Side-chain replacements in a nanobody against a surface-adhesin protein E-like domain

The starting design is a 115-residue nanobody that sits against a strand and adjoining loop of its target, a surface-adhesin protein E-like domain-containing protein from unclassified Betaproteobacteria. All structures and binding outcomes here come from computational prediction, not measurement.

Target sequence: MKLIYFCCLLVFYSKAFAEWRQITKDDEKIYFVESNFIVPHLNDRRMAKELHELRNISEDGVTSLRIRSEFNCKMKETRILAMDKVAGEMGVGKIISFQEEPSEWESINNDKSRNEVLNFVCSK

Starting nanobody: EVQLVESGGGLVQTGDSLRLSCAASGSTIGISSMAWFRQAPGKQRELVARVRRDGSTDYADFAKVRFTISRDTAKQTVYLQMSSLRPEDTAVYYCAVQRRGTTYWGQGTQVTVSS

Folding the sequences together gives this model.
Amino acid sequence: MKLIYFCCLLVFYSKAFAEWRQITKDDEKIYFVESNFIVPHLNDRRMAKELHELRNISEDGVTSLRIRSEFNCKMKETRILAMDKVAGEMGVGKIISFQEEPSEWESINNDKSRNEVLNFVCSK
Amino acid sequence: EVQLVESGGGLVQTGDSLRLSCAASGSTIGISSMAWFRQAPGKQRELVARVRRDGSTDYADFAKVRFTISRDTAKQTVYLQMSSLRPEDTAVYYCAVQRRGTTYWGQGTQVTVSS
Repeated sequence: MKLIYFCCLLVFYSKAFAEWRQITKDDEKIYFVESNFIVPHLNDRRMAKELHELRNISEDGVTSLRIRSEFNCKMKETRILAMDKVAGEMGVGKIISFQEEPSEWESINNDKSRNEVLNFVCSK
Repeated sequence: EVQLVESGGGLVQTGDSLRLSCAASGSTIGISSMAWFRQAPGKQRELVARVRRDGSTDYADFAKVRFTISRDTAKQTVYLQMSSLRPEDTAVYYCAVQRRGTTYWGQGTQVTVSS
């Protein structure tokens, strides 16, 4: 069956355990969310895993960011719960530094890309 | 604030084992993660392993089989047990701890693995 072969090839090729869905991009970044692991939280909040692919390598060698985020869908705010700075594409590679302390809540005013990510996360 | 005392580095031969230790002192309440990084000459610094307050661990791919991180919470000490050492493990190994949004780095300890 051709469909069976196609599915098997996709599993081997894509490493389907972490499915990053591209949400948007701008001049600096391509924004992804791991759509199968958006976790509802009290007071219309969501926890999500984000991936930012940097379009240009940073001065310290970072090419991607793996981020655990929380979104307040009611207030349209976000905060970072944890972040890994990675030397490698699509969050695969050496972790150069990390932050595991939650940041303060930030409003997503006037940031088109972050609003598209919030709208996607909060639609779930 | 946080003081870090590293020990256990040195010159060893391929196949040997080493145990690195890093003790945190001073303002240790609020330490969330303890980690080992390494940096070889001309290479980017890289995470070797980390252990979180809840005991969960994360390892670089090269370390998953040969290295074990552990934490003694009472002593606020992090260990790195390295086995089956190879010349490519030669690097300065840095202890890092995170406390209340700040990362503290040790001065590093040299590990050199000869053929």

Residues are numbered sequentially along each chain, without an antibody scheme. The nanobody's framework lies along target Lys94 to Phe98: Phe37 and Leu47 cover hydrophobic side chains, while Arg45 and Leu47 hydrogen-bond to the strand's backbone. From CDR2, Arg50 forms salt bridges with target Asp84 and Glu100, and Arg52 with Glu100. Ser32 in CDR1 and Gln98 and Arg100 in CDR3 add hydrogen bonds between target Phe98 and Glu101. Each round makes replacements in the nanobody and is compared with the parent, the best design so far.

The first round changes Ser33 to Lys, Ala35 to Met and Arg52 to Trp, and predicted binding is far weaker. No reliable pose emerges. Ser33 and Ala35 both face target Phe98, so longer side chains may crowd it, while Trp cannot keep the salt bridge to Glu100.

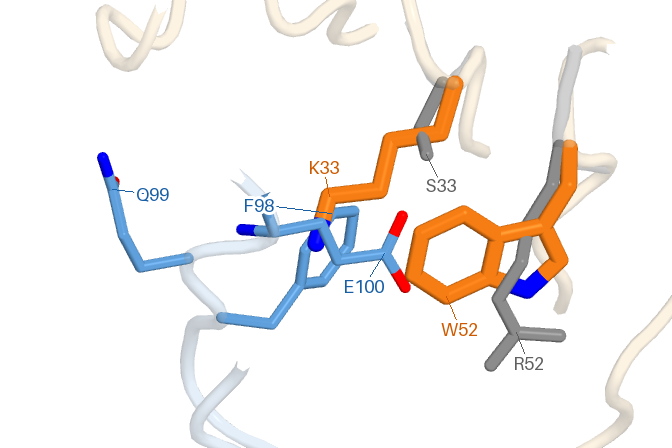
Arg52 to Trp and Ser33 to Lys laid onto the parent's pose near target Phe98, Gln99 and Glu100, with old side chains gray, new ones orange and the target blue. Here and below, any dashes link polar atoms that lie close in one sampled model; the text counts only contacts that most of the models share.

Ser33 to Leu with Arg50 to His is expected to reduce affinity sharply, and the placement is again uncertain. In the parent, Arg50 rests on target Phe98 and bridges two acids, despite the like charge of target Arg66 nearby. Histidine, shorter and mostly uncharged, probably cannot do the same.

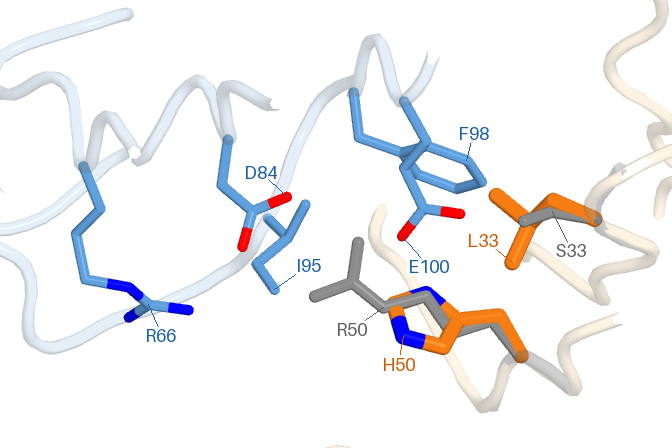
Arg50 to His and Ser33 to Leu on the parent's pose, near target Asp84, Phe98 and Glu100.

Changing both Arg50 and Arg52 to Asn is predicted to be strongly deleterious. The pose is unresolved, but these small neutral amides necessarily give up the salt bridges to target Asp84 and Glu100.

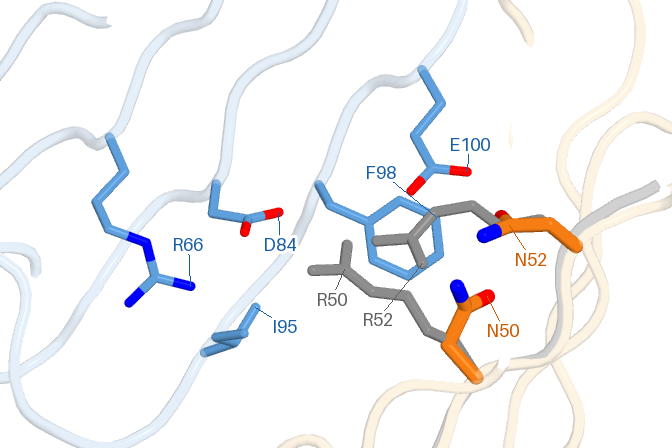
Arg50 to Asn and Arg52 to Asn on the parent's pose, near target Asp84 and Glu100.

Arg52 to Ile with Arg100 to Phe is inferior by the score and has no dependable pose. The parent's Arg100 bonds to target Glu101 through its backbone, which Phe could also do, so losing two positive charges beside an acidic loop may be what matters.

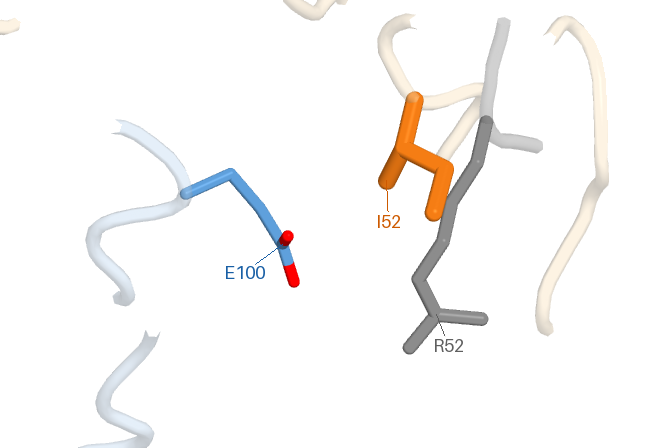
Arg52 to Ile beside target Glu100.

With Arg50 to Tyr and Gly101 to Ser, predicted binding is much weaker and the nanobody cannot be placed reliably. Tyr might cover target Phe98 but offers the acids no countercharge. The original Gly101 only grazes the target.

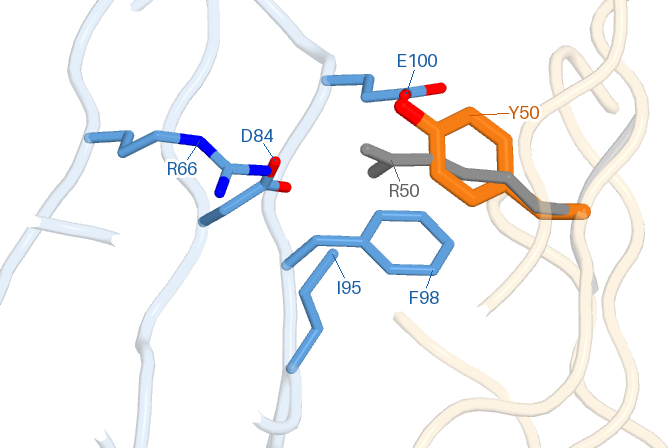
Arg50 to Tyr on the parent's pose, near target Asp84, Phe98 and Glu100.

Next come Ser33 to Ala, Arg50 to Ser and Arg100 to Glu, which are predicted to weaken binding greatly. No clear pose results. The variant loses the bridges from Arg50 and brings a negative charge near target Glu101, either of which could be costly.

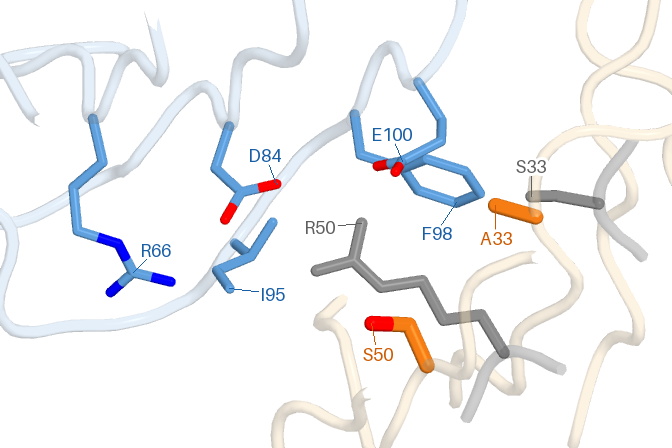
Arg50 to Ser and Ser33 to Ala near target Asp84, Phe98 and Glu100.

Arg52 to Tyr with Gly101 to Ser is far inferior by the score, with its position on the target in doubt. A rigid ring may fit poorly where flexible Arg52 lay against target Glu100, though the serine could contribute.

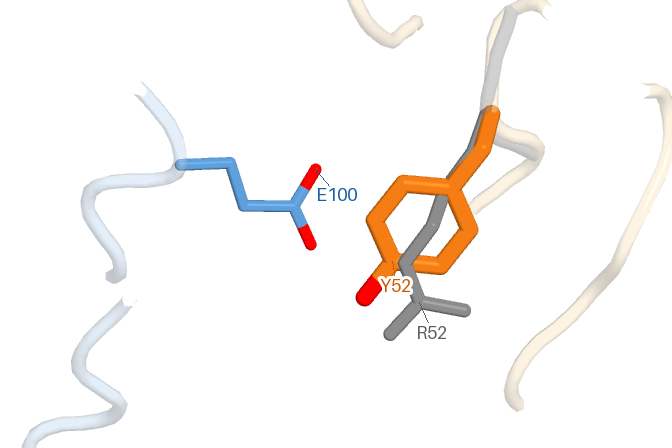
Arg52 to Tyr on the parent's pose, beside target Glu100.

Asp54 to Ser with Gln98 to Asn is predicted to be neutral, so the parent stays. Position 54 makes no lasting contact either way. The shorter Asn98 still touches target Gln99 and bonds to the backbone of Glu100, but the bond to the Phe98 backbone goes, as does the one from Ser32 to target Glu101.

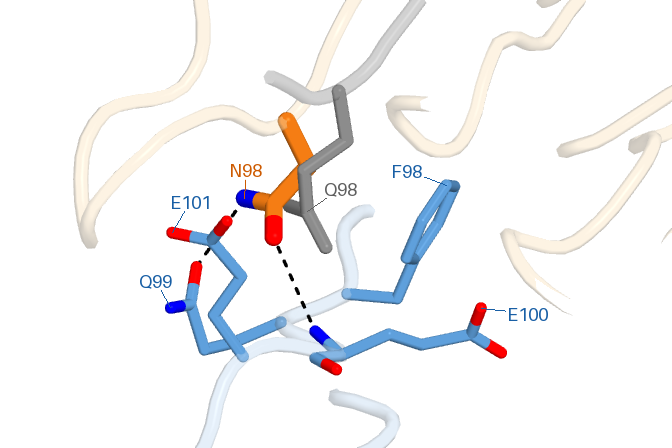
Gln98 to Asn beside target Phe98 to Glu101.

Arg52 to Ile with Gly101 to Asn leaves predicted binding about the same. Ile52 lies against target Glu100 without a salt bridge, and the backbone of Asn101 gains a hydrogen bond to target Glu101. The charge at 52 is thus dispensable here, perhaps because the new bond compensates.

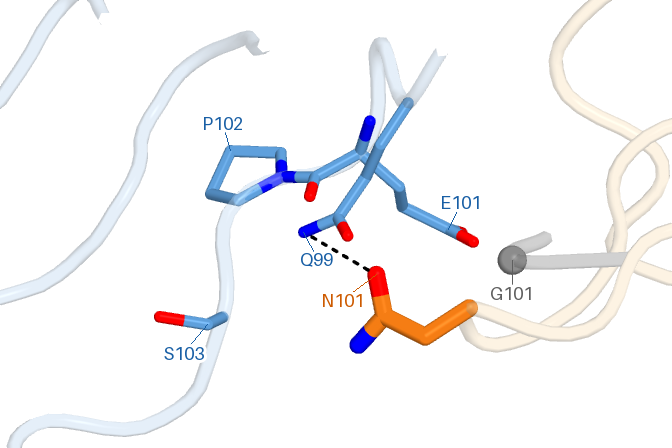
Gly101 to Asn beside target Gln99, Glu101, Pro102 and Ser103.

The pairing of Ser33 to Ile and Arg52 to Asn is expected to reduce affinity greatly. With no trustworthy pose, crowding at target Phe98 and a loosened hold on Glu100 are both possible causes.

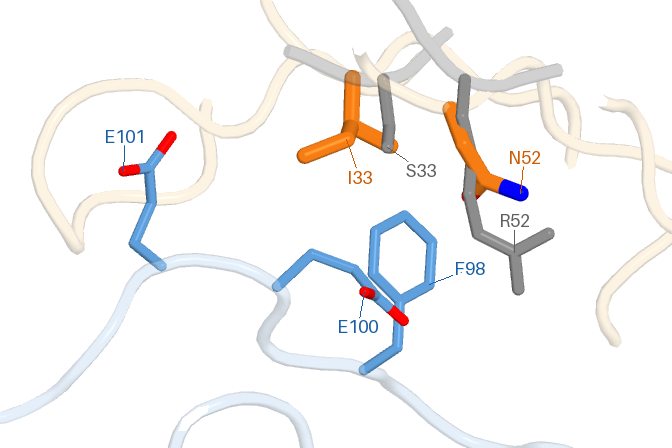
Ser33 to Ile and Arg52 to Asn near target Phe98, Glu100 and Glu101.

Arg99 to Phe with Gly101 to Asp scores about level with the parent. Both positions go from brushing the target to having no stable contact, and Ser32 and Gln98 lose their hydrogen bonds to it. The contacts do not explain why this costs so little.

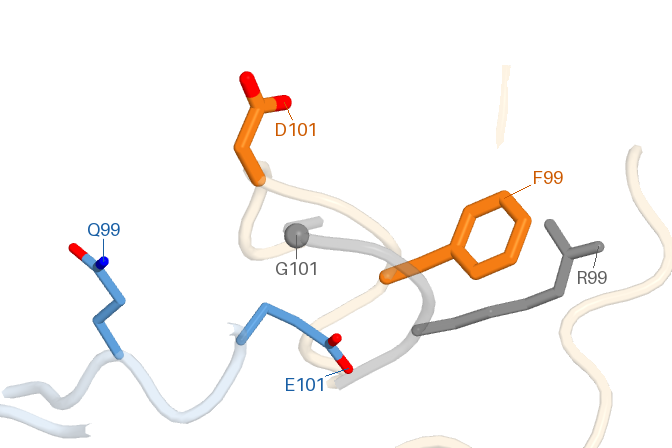
Gly101 to Asp and Arg99 to Phe near target Gln99 and Glu101.

Ser33 to Val with Gly101 to Ala is predicted to strengthen binding, and becomes the parent. Where Ser33 hardly reached target Phe98 and Glu100, Val33 sits against both, suggesting that a compact hydrophobic group fills a gap. Ala101 adds a hydrogen bond from its backbone to target Gln99, so the credit cannot be separated.

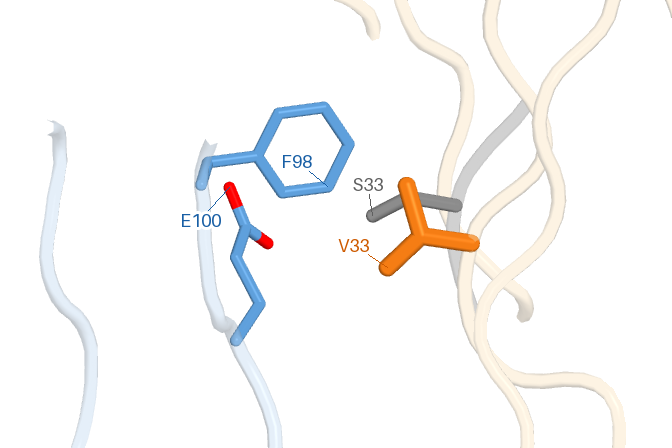
Ser33 to Val beside target Phe98 and Glu100.

Arg53 to Ser, Ala101 to His and Thr102 to Arg are together expected to enhance affinity, and all are carried forward. His101 rests against target Glu101, and its backbone now bonds there instead of to Gln99. Positions 53 and 102 make no persistent contact before or after, although Arg102 might help through longer-range attraction to the acidic loop.

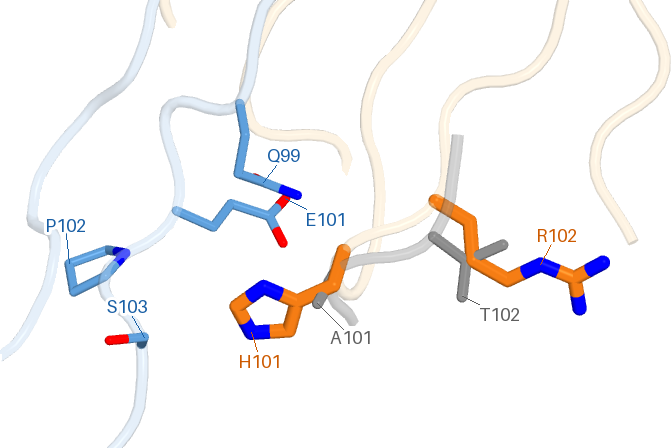
Ala101 to His and Thr102 to Arg near target Gln99, Glu101, Pro102 and Ser103.

Ser32 to Pro with Gln98 to Asn is superior by the score, giving a new parent. Pro32 gives up a hydrogen bond to target Glu101 but stays against it, and may stiffen CDR1. Asn98 keeps both bonds to the backbone of target Phe98 and Glu100 and also touches Glu101. Nanobody Leu47 gains contact with target Phe98, and the backbone of Arg99 bonds to Glu101. Since Asn98 appeared earlier in a neutral round, any benefit from it probably depends on its neighbours.

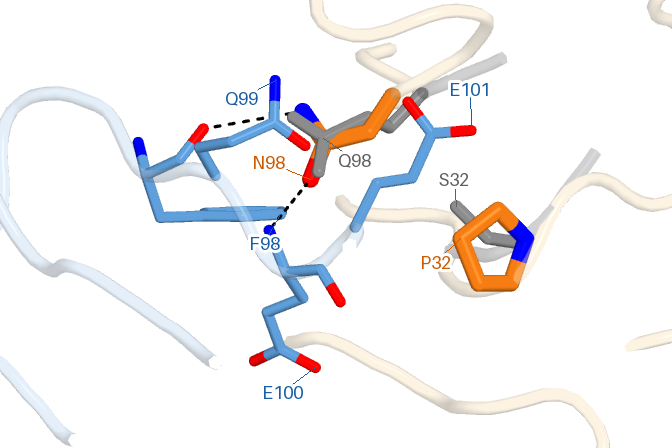
Gln98 to Asn and Ser32 to Pro beside target Phe98 to Glu101.

Val33 to Tyr, Asn98 to Ile and His101 to Arg are predicted to be highly deleterious. Tyr33 bonds to the backbone of target Glu100 and Arg101 reaches target Pro102 and Ser103, but position 33 leaves Phe98. Ile98 has no polar group for the strand's backbone, and Arg99 loses its bond too. New peripheral contacts apparently cannot make up for these central ones.

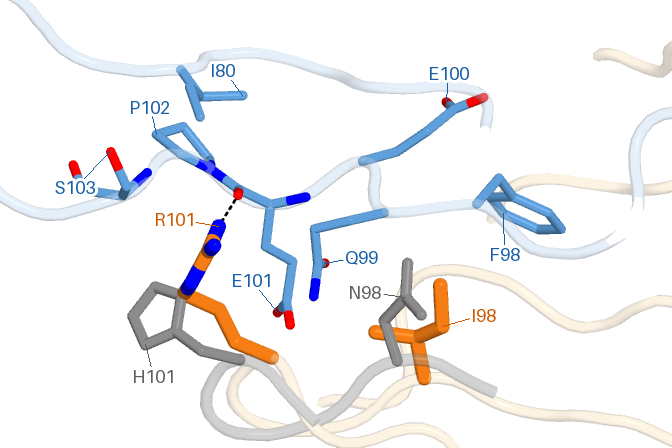
His101 to Arg and Asn98 to Ile along target Phe98 to Ser103.

Asp58 to Ser with His101 to Gln is expected to leave affinity essentially unchanged, and is not kept. Position 58 has no regular contact. Gln101 retains the parent's backbone bonds to target Gln99 and Glu101 and adds bonds to the backbone of Glu101 and Pro102. These may offset the contacts that Asn98 and Arg99 lose with target Glu101.

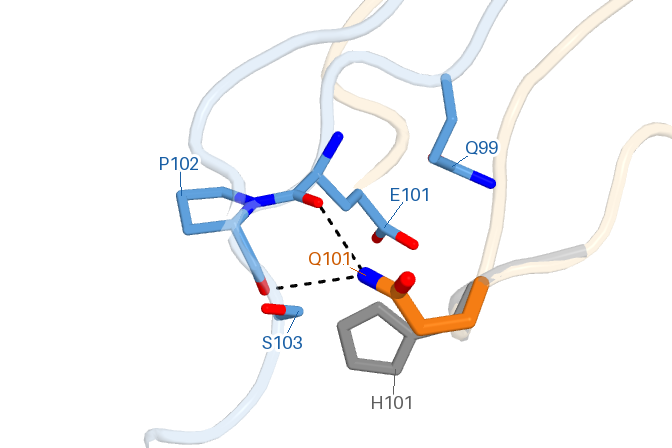
His101 to Gln beside target Gln99, Glu101, Pro102 and Ser103.

After Asn98 to Tyr and His101 to Asn, predicted binding is weaker. Tyr98 touches target Gln99 and Glu101 but makes neither of the bonds to the target backbone, and Asn101 only skims Glu101. Nanobody Pro32, Arg52 and Arg99 also lose contacts, as though the bulky ring pushes the loops away.

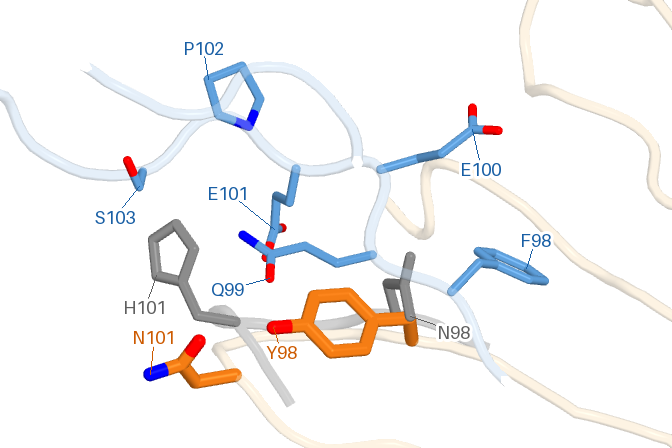
Asn98 to Tyr and His101 to Asn along target Phe98 to Ser103.

Arg50 to Tyr with Arg99 to Gly is predicted to weaken binding severely, leaving no credible pose. The bridges to target Asp84 and Glu100 are again removed, and glycine may loosen the CDR3 backbone that bonded to Glu101.

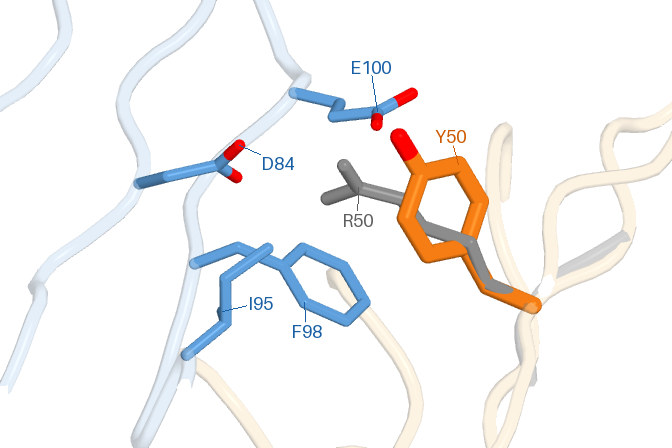
Arg50 to Tyr on the parent's pose, near target Asp84, Ile95, Phe98 and Glu100.

Val33 to Ser with Arg52 to Ser is expected to reduce affinity. Both serines hydrogen-bond to target Glu100, and Ser33 still touches Phe98, but the salt bridge from 52 is gone. Nanobody Leu47 loses contact with target Phe98, and Pro32 and Asn98 with Glu101, suggesting a looser fit overall.

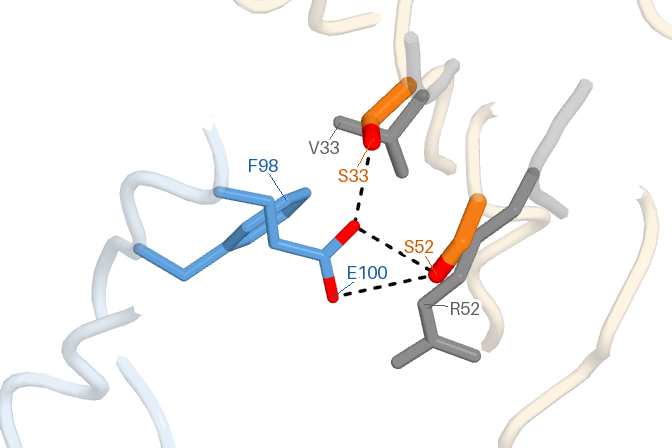
Val33 to Ser and Arg52 to Ser beside target Phe98 and Glu100.

The best design is therefore the parent carrying Ser32 to Pro, Ser33 to Val, Arg53 to Ser, Gln98 to Asn, Gly101 to His and Thr102 to Arg. Its predicted binding is far stronger than the start's, and its interface is modelled with confidence.

Final nanobody: EVQLVESGGGLVQTGDSLRLSCAASGSTIGIPVMAWFRQAPGKQRELVARVRSDGSTDYADFAKVRFTISRDTAKQTVYLQMSSLRPEDTAVYYCAVNRRHRTYWGQGTQVTVSS

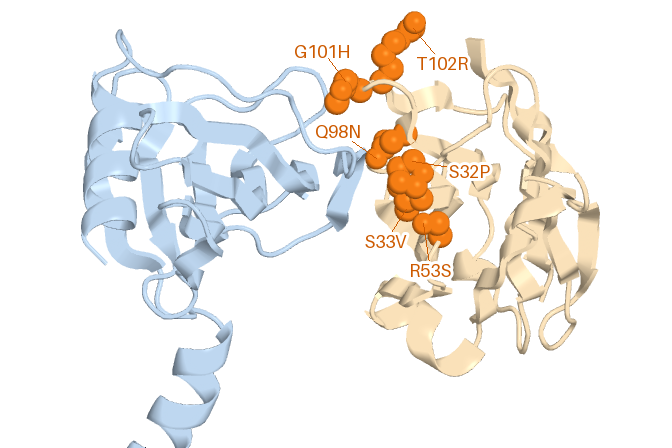
The final complex, with the target pale blue, the nanobody pale orange and side chains that differ from the start as orange spheres.

For this target, the predictions favor hydrophobic cover over its Ile95, Ile96 and Phe98, hydrogen bonds along that strand, and positive charge facing its Asp84 and Glu100. Nanobody Phe37 and Leu47, never varied, supply much of the cover. Arg50 looks the most important to keep: every variant lacking it fares far worse, although none changes it alone. Arg52 is preferred, with Ile tolerated in one pairing.

The predictions also favor compact Val at nanobody position 33, Pro at 32 together with Asn at 98, and His or Gln at 101, where the backbone bonds to the target loop. They argue against larger side chains at 33, aromatic rings at 50 or 52, and residues at 98 that cannot hydrogen-bond to the target's backbone. Because every replacement came with others, these preferences remain inferences from combinations.